Researcher: The target is the Mos1 transposase HTH domain-containing protein from Eumeta variegata: MSAESSNLSNIEHRAVIKYFVKKGKTPKEIFEDMVLVLQESAPSYTMVKKWARLFQQGRESCEDDPRPGRPVTVVTEENVRKIEKLVLADRRIKLWQTAEVLQISKERVGEIIHEHMNMRKISAR

The starting nanobody, numbered sequentially, is: QVQLVESGGGLVQAEGSLRLSCLVSGDSFSDWILGWYRQAPGKQREFVARIFSSGKTQYADSVRGRFTISKDNSKKTLYLQMGSLQPEDTAVYYCRLQLDENYWGQGTQVTVSS

Predicted structure:
Amino acid sequence: MSAESSNLSNIEHRAVIKYFVKKGKTPKEIFEDMVLVLQESAPSYTMVKKWARLFQQGRESCEDDPRPGRPVTVVTEENVRKIEKLVLADRRIKLWQTAEVLQISKERVGEIIHEHMNMRKISAR
Amino acid sequence: QVQLVESGGGLVQAEGSLRLSCLVSGDSFSDWILGWYRQAPGKQREFVARIFSSGKTQYADSVRGRFTISKDNSKKTLYLQMGSLQPEDTAVYYCRLQLDENYWGQGTQVTVSS
């Protein structure tokens, strides 16, 4: 039996933060609860604040944003159609809002719009 | 900028007592988790005690019942009352503030003679 820290992954930390946000806890309350339980393996307060705000603003995904240069695994006919439907439903939708719905980066959403949908610029002007 | 200054260390006989203080500069002292850590020669720095903004405390098993952490929000000072000191408690003691970054003091030496 190892007493070494059972490090929760970054994704597992974010899932815990998401849970507490849905319970209406503030970032400070979340951070202190996580330190109480996870002690030295708790995420920083900066990370708790970041993810609590993302979830409060409607983010559902706990995954990292996609890195630049990984278009093949994210660009599918399904994603193109989903972006098209979102844009047609709300012409004022922002790239970051679309990225959150599809759980890909806003840079990737912009690339799909520019490269595959041949639509006018959608960024907030 | 946050600054942490420990004081109160020194040489003490076994079974003796010391009180460490850590003065914290900056706003928000009352809102954060404050703690004491120690590093003995040749060992890794280890957790000793922490106090949450609520006043709830947490202790390492090795010091439970002998050490008491407390704070005074008006003086922005964290304390560690150390009783029943043993040679194994000899270490540099550091205070810690958990904010956006980890802030550590420069440390204060505690030496417990047998």

Modeller: All structures and binding changes here are computed predictions, not laboratory measurements.

Researcher: What happens with arginine in place of Gln98 and glutamate in place of Asp100, in the binder's CDR3?

Modeller: Predicted affinity rises, making this the running best. Gln98 only grazes target Phe31 and Val35, whereas the longer arginine rests against both and hydrogen-bonds to the target's Gln39 backbone. Glu100 keeps the salt bridge to target Lys49 and also reaches Tyr45. Extra reach may help at either position.

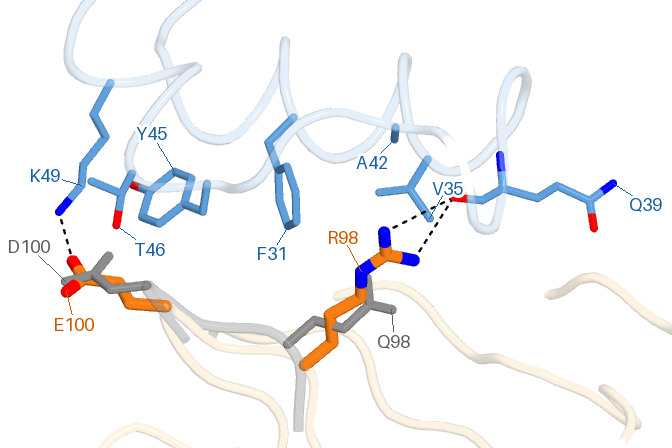
Arginine in place of Gln98 and glutamate in place of Asp100, old side chains gray and new orange, with target Phe31, Val35, Tyr45 and Lys49 in blue. The close-ups each come from a single predicted structure, whose polar contacts are dashed; some don't hold up in repeat predictions, and the text doesn't count them.

Researcher: And tryptophan in place of Phe52 with lysine in place of Gln58, in CDR2?

Modeller: Predicted affinity falls sharply. Phe52 lies against target Glu32, Val35 and Leu36, and Gln58 hydrogen-bonds to that leucine's backbone. The larger ring may not fit, but this candidate has no reliable pose to show why.

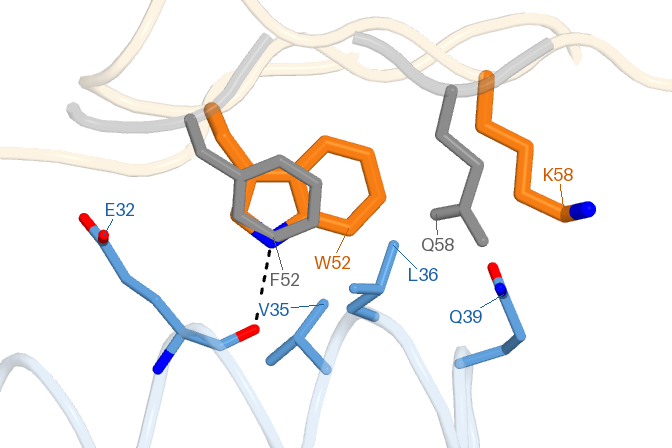
Tryptophan in place of Phe52 and lysine in place of Gln58, with target Glu32, Val35 and Leu36.

Researcher: What about threonine in place of Ser53 in CDR2, and glycine in place of Leu99 in CDR3?

Modeller: Predicted affinity rises, and both carry forward. Threonine keeps serine's hydrogen bonds to target Glu32 and, with its extra methyl group, also packs against it. Leu99 has no lasting contact, while glycine brushes target Tyr45. Binder Glu100 gains a backbone hydrogen bond with target Thr46, and target Lys28 trades its salt bridge with binder Asp31 for contact with binder Trp32. Either substitution could be responsible.

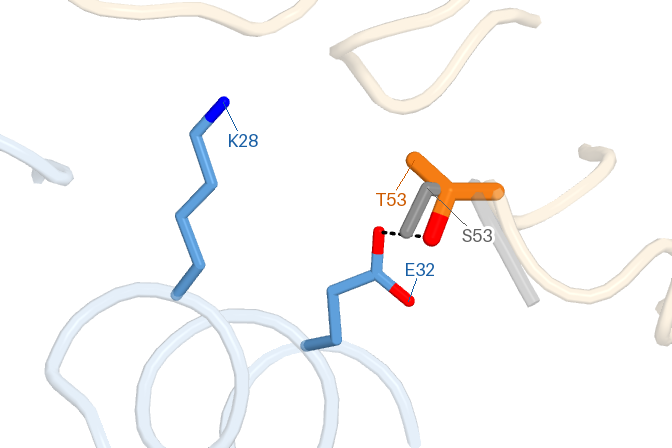
Threonine in place of Ser53, with target Lys28 and Glu32.

Researcher: How does CDR2 take aspartate in place of Phe52 and arginine in place of Lys56?

Modeller: Predicted affinity falls. Aspartate loses the ring's contacts with target Val35 and Leu36 and sets a negative charge beside Glu32, which probably repels it. Arginine only skims target Leu36, where lysine packs.

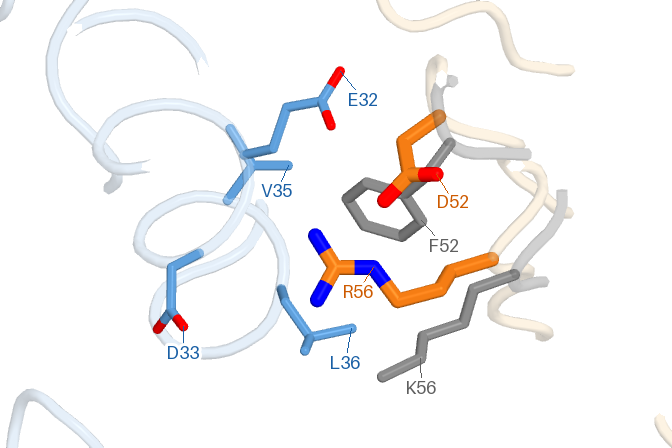
Aspartate in place of Phe52 and arginine in place of Lys56, with target Glu32, Val35 and Leu36.

Researcher: Leucine in place of Ile33 in CDR1, with tyrosine in place of Arg50 in CDR2?

Modeller: There is a large fall in predicted affinity. Ile33 fits against target Phe31, Glu32 and Val35, but the differently branched leucine keeps only Val35. Tyrosine also meets that valine, yet cannot replace arginine's salt bridge to target Glu40. Both losses plausibly matter.

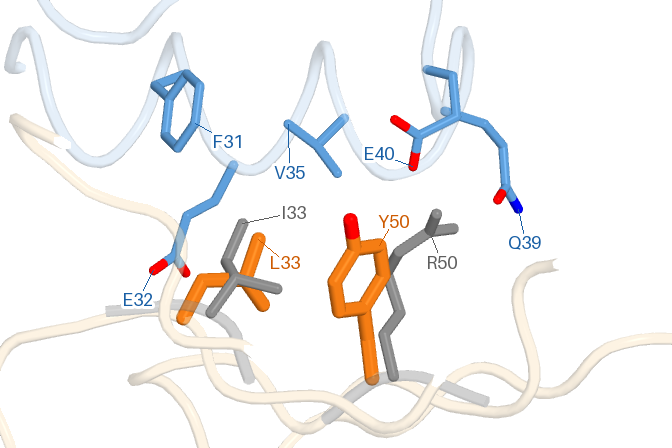
Leucine in place of Ile33 and tyrosine in place of Arg50, with target Phe31, Val35 and Glu40.

Researcher: What of tyrosine in place of Asp31 in CDR1, plus serine in place of Glu100?

Modeller: Predicted affinity is about level, so the running best stays. Asp31 hardly meets target Lys28, whereas tyrosine lies against it and forms a backbone hydrogen bond. The short, neutral serine gives up target Tyr45 and the Lys49 salt bridge. Gain and loss may cancel.

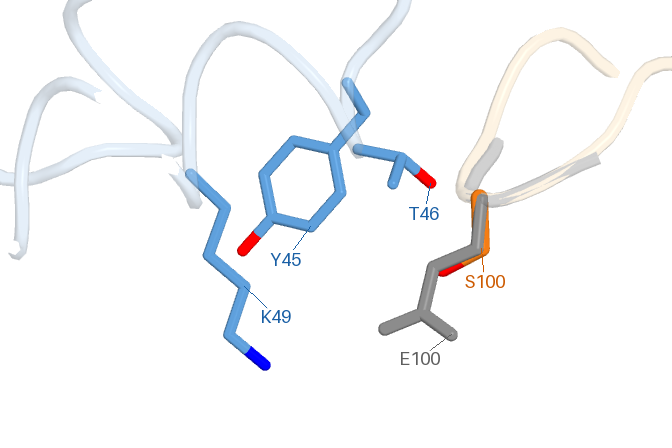
Serine in place of Glu100, with target Tyr45, Thr46 and Lys49.

Researcher: And methionine in place of Arg50 with lysine in place of Ser54, in CDR2?

Modeller: This candidate's predicted affinity falls. Methionine preserves contact with target Val35 but has no charge to pair with Glu40, the likelier cost. Ser54 only grazes target Glu32, and lysine finds no stable partner.

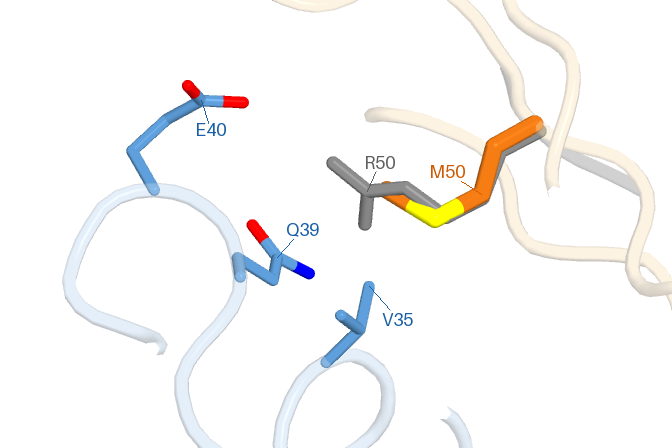
Methionine in place of Arg50, with target Val35 and Glu40.

Researcher: Valine in place of Phe52, and alanine in place of Gly99?

Modeller: Predicted affinity falls. Valine is hydrophobic but smaller, retaining target Glu32 and Leu36 while losing Val35. Alanine merely brushes target Phe31 and Tyr45. Poorer coverage of the helix is a plausible cause, though alanine may contribute.

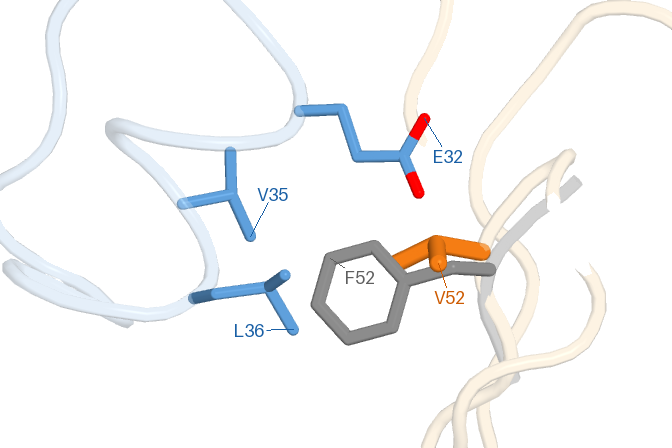
Valine in place of Phe52, with target Glu32, Val35 and Leu36.

Researcher: In CDR1, what about leucine in place of Ser28 and serine in place of Trp32?

Modeller: Predicted affinity rises, giving a new running best. The contacts don't explain it. Binder position 28 has no lasting contact either way, serine loses tryptophan's packing against target Lys28 and Tyr45, and binder Glu100 loses its hydrogen bond with target Thr46.

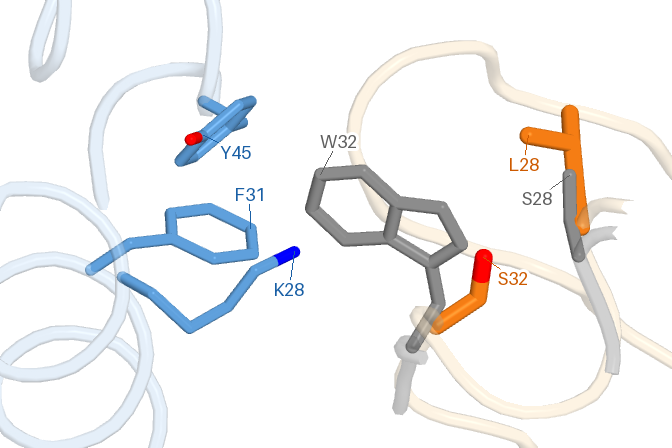
Leucine in place of Ser28 and serine in place of Trp32, with target Lys28, Phe31 and Tyr45.

Researcher: Glutamate in place of Arg98, with methionine in place of Gly99?

Modeller: Against the running best, predicted affinity falls. Methionine spreads over target Lys28, Phe31, Glu32 and Tyr45, but glutamate loses arginine's packing and hydrogen bond. Binder Arg96 also loses its salt bridge to target Glu40, suggesting that negative charge suits this acidic neighbourhood poorly.

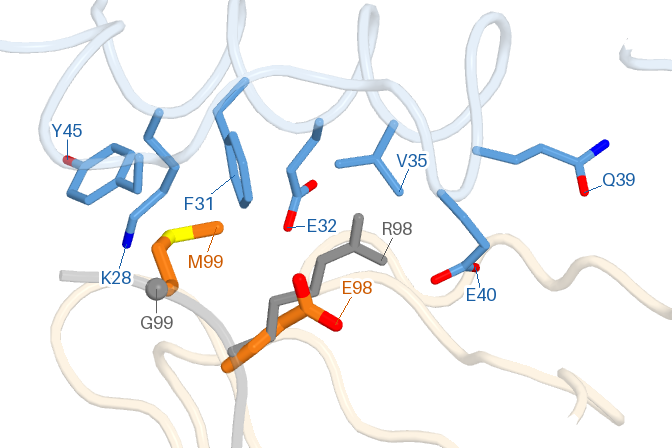
Glutamate in place of Arg98 and methionine in place of Gly99, with target Phe31, Val35, Glu40 and Tyr45.

Researcher: How about phenylalanine in place of Arg50 and glycine in place of Arg98?

Modeller: Predicted affinity falls steeply. The candidate cannot be placed with confidence, so its contacts are unknown. Presumably it misses the arginines, which both lean on target Val35 while Arg50 pairs with target Glu40 and Arg98 bonds to the target's Gln39 backbone.

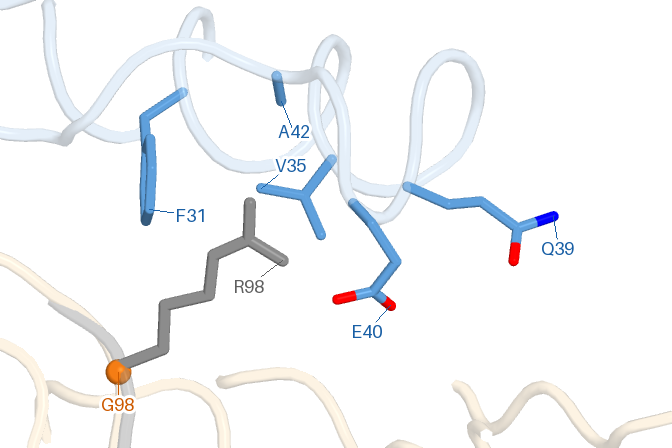
Glycine in place of Arg98, overlaid on the earlier design's pose, with target Phe31, Val35 and Gln39.

Researcher: Glutamine in place of Ile33, and lysine in place of Gly99?

Modeller: Predicted affinity falls a long way. Lysine reaches target Tyr45, but polar glutamine scarcely touches the patch that isoleucine covers. Binder Thr53 loses part of its hold on target Glu32, and binder Arg98 leaves target Val35, so the disturbance seems to spread.

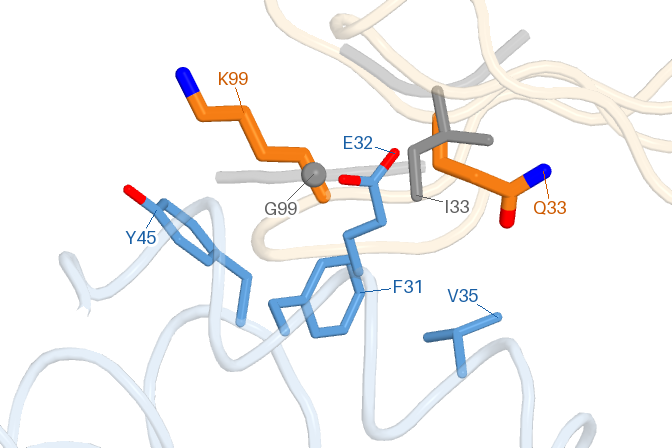
Glutamine in place of Ile33 and lysine in place of Gly99, with target Phe31, Val35 and Tyr45.

Researcher: What follows from phenylalanine in place of Lys56 and arginine in place of Gln58?

Modeller: A fall in predicted affinity. Both new side chains rest on target Leu36, as Lys56 does, but glutamine's hydrogen bond to its backbone disappears. Packing may be a poor exchange for that bond.

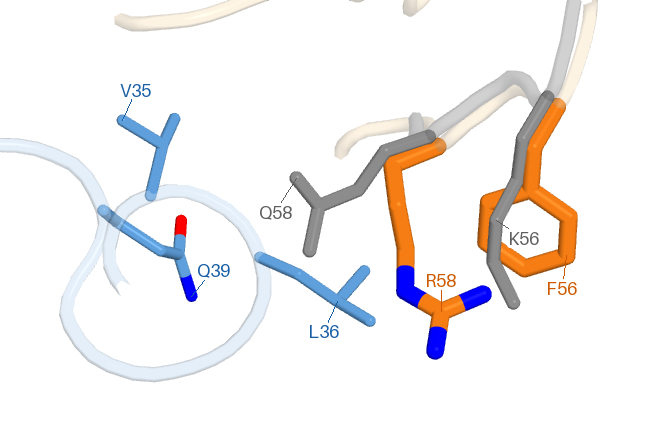
Phenylalanine in place of Lys56 and arginine in place of Gln58, with target Leu36 and Gln39.

Researcher: And leucine in place of Ile33 with proline in place of Thr53?

Modeller: Predicted affinity falls heavily. Leucine holds target Phe31 and Val35 but loses Glu32. Proline contacts target Lys28 and Glu32, yet has neither a hydroxyl nor a backbone NH to keep threonine's hydrogen bonds. A new bond from binder Ser54 to that glutamate apparently cannot compensate.

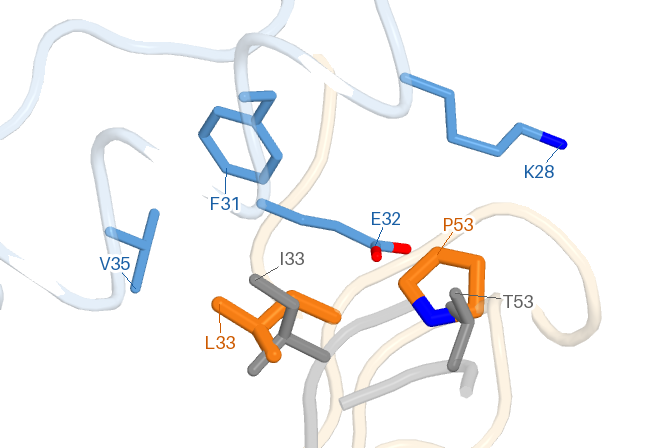
Leucine in place of Ile33 and proline in place of Thr53, with target Phe31, Glu32 and Val35.

Researcher: Leucine in place of Gly99, with serine in place of Glu100?

Modeller: Here predicted affinity falls. Leucine adds packing against target Lys28 and Tyr45 and a backbone hydrogen bond to the latter. Serine bonds to target Thr46 but gives up Tyr45 and the Lys49 salt bridge. Since serine also appears in the level candidate, bulk at position 99 may share the blame.

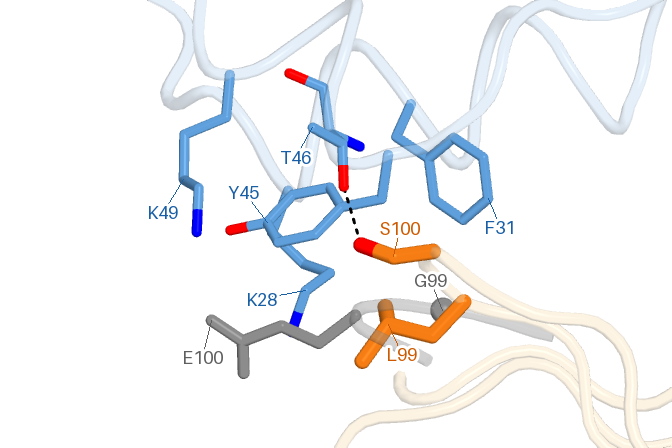
Leucine in place of Gly99 and serine in place of Glu100, with target Lys28, Tyr45, Thr46 and Lys49.

Researcher: What about methionine in place of Arg50 and tyrosine in place of Phe52?

Modeller: Predicted affinity falls. Tyrosine keeps the ring's contacts and adds a hydrogen bond to the target's Leu36 backbone. Methionine only grazes target Val35 and loses the Glu40 salt bridge, which probably outweighs any gain.

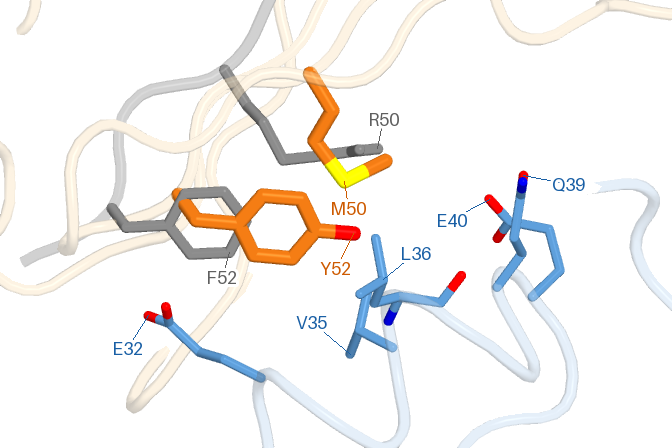
Methionine in place of Arg50 and tyrosine in place of Phe52, with target Val35, Leu36 and Glu40.

Researcher: Which design is best overall?

Modeller: The one carrying Leu28, Ser32, Thr53, Arg98, Gly99 and Glu100, with a confidently modelled interface and predicted affinity far above the start: QVQLVESGGGLVQAEGSLRLSCLVSGDLFSDSILGWYRQAPGKQREFVARIFTSGKTQYADSVRGRFTISKDNSKKTLYLQMGSLQPEDTAVYYCRLRGEENYWGQGTQVTVSS

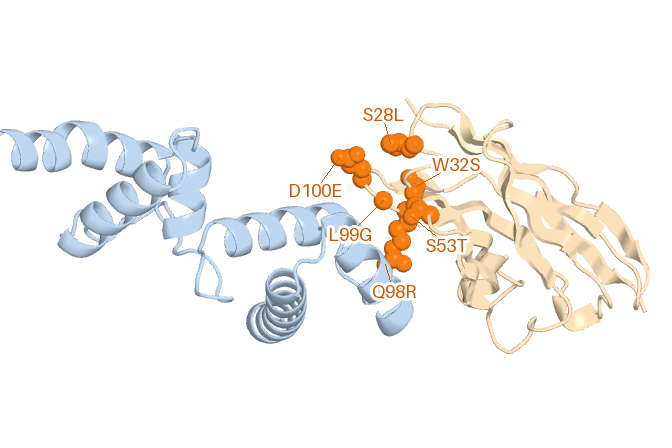
The final complex, target pale blue and binder pale orange, with side chains that differ from the start as orange spheres.

Researcher: What does this target want from a binder?

Modeller: Substitutions come in pairs, so individual roles are inferred. The predictions favor hydrophobic cover for the target helix bearing Phe31, Val35 and Leu36, from the binder's beta-branched Ile33 and aromatic Phe52. Around that patch, they favor binder Arg50, Arg96 and framework Tyr37 engaging target Glu40, Thr53 donating hydrogen bonds to target Glu32, and Gln58 and Arg98 bonding to the target's backbone. Binder Glu100 suits target Tyr45 and Lys49, though it seems less essential, and small residues do well at binder positions 32 and 99.

They argue against removing the positive charge at binder position 50 or 98, reshaping Ile33, shrinking or charging Phe52, or putting proline at 53. Added contacts elsewhere do not restore predicted affinity in candidates that lose these features.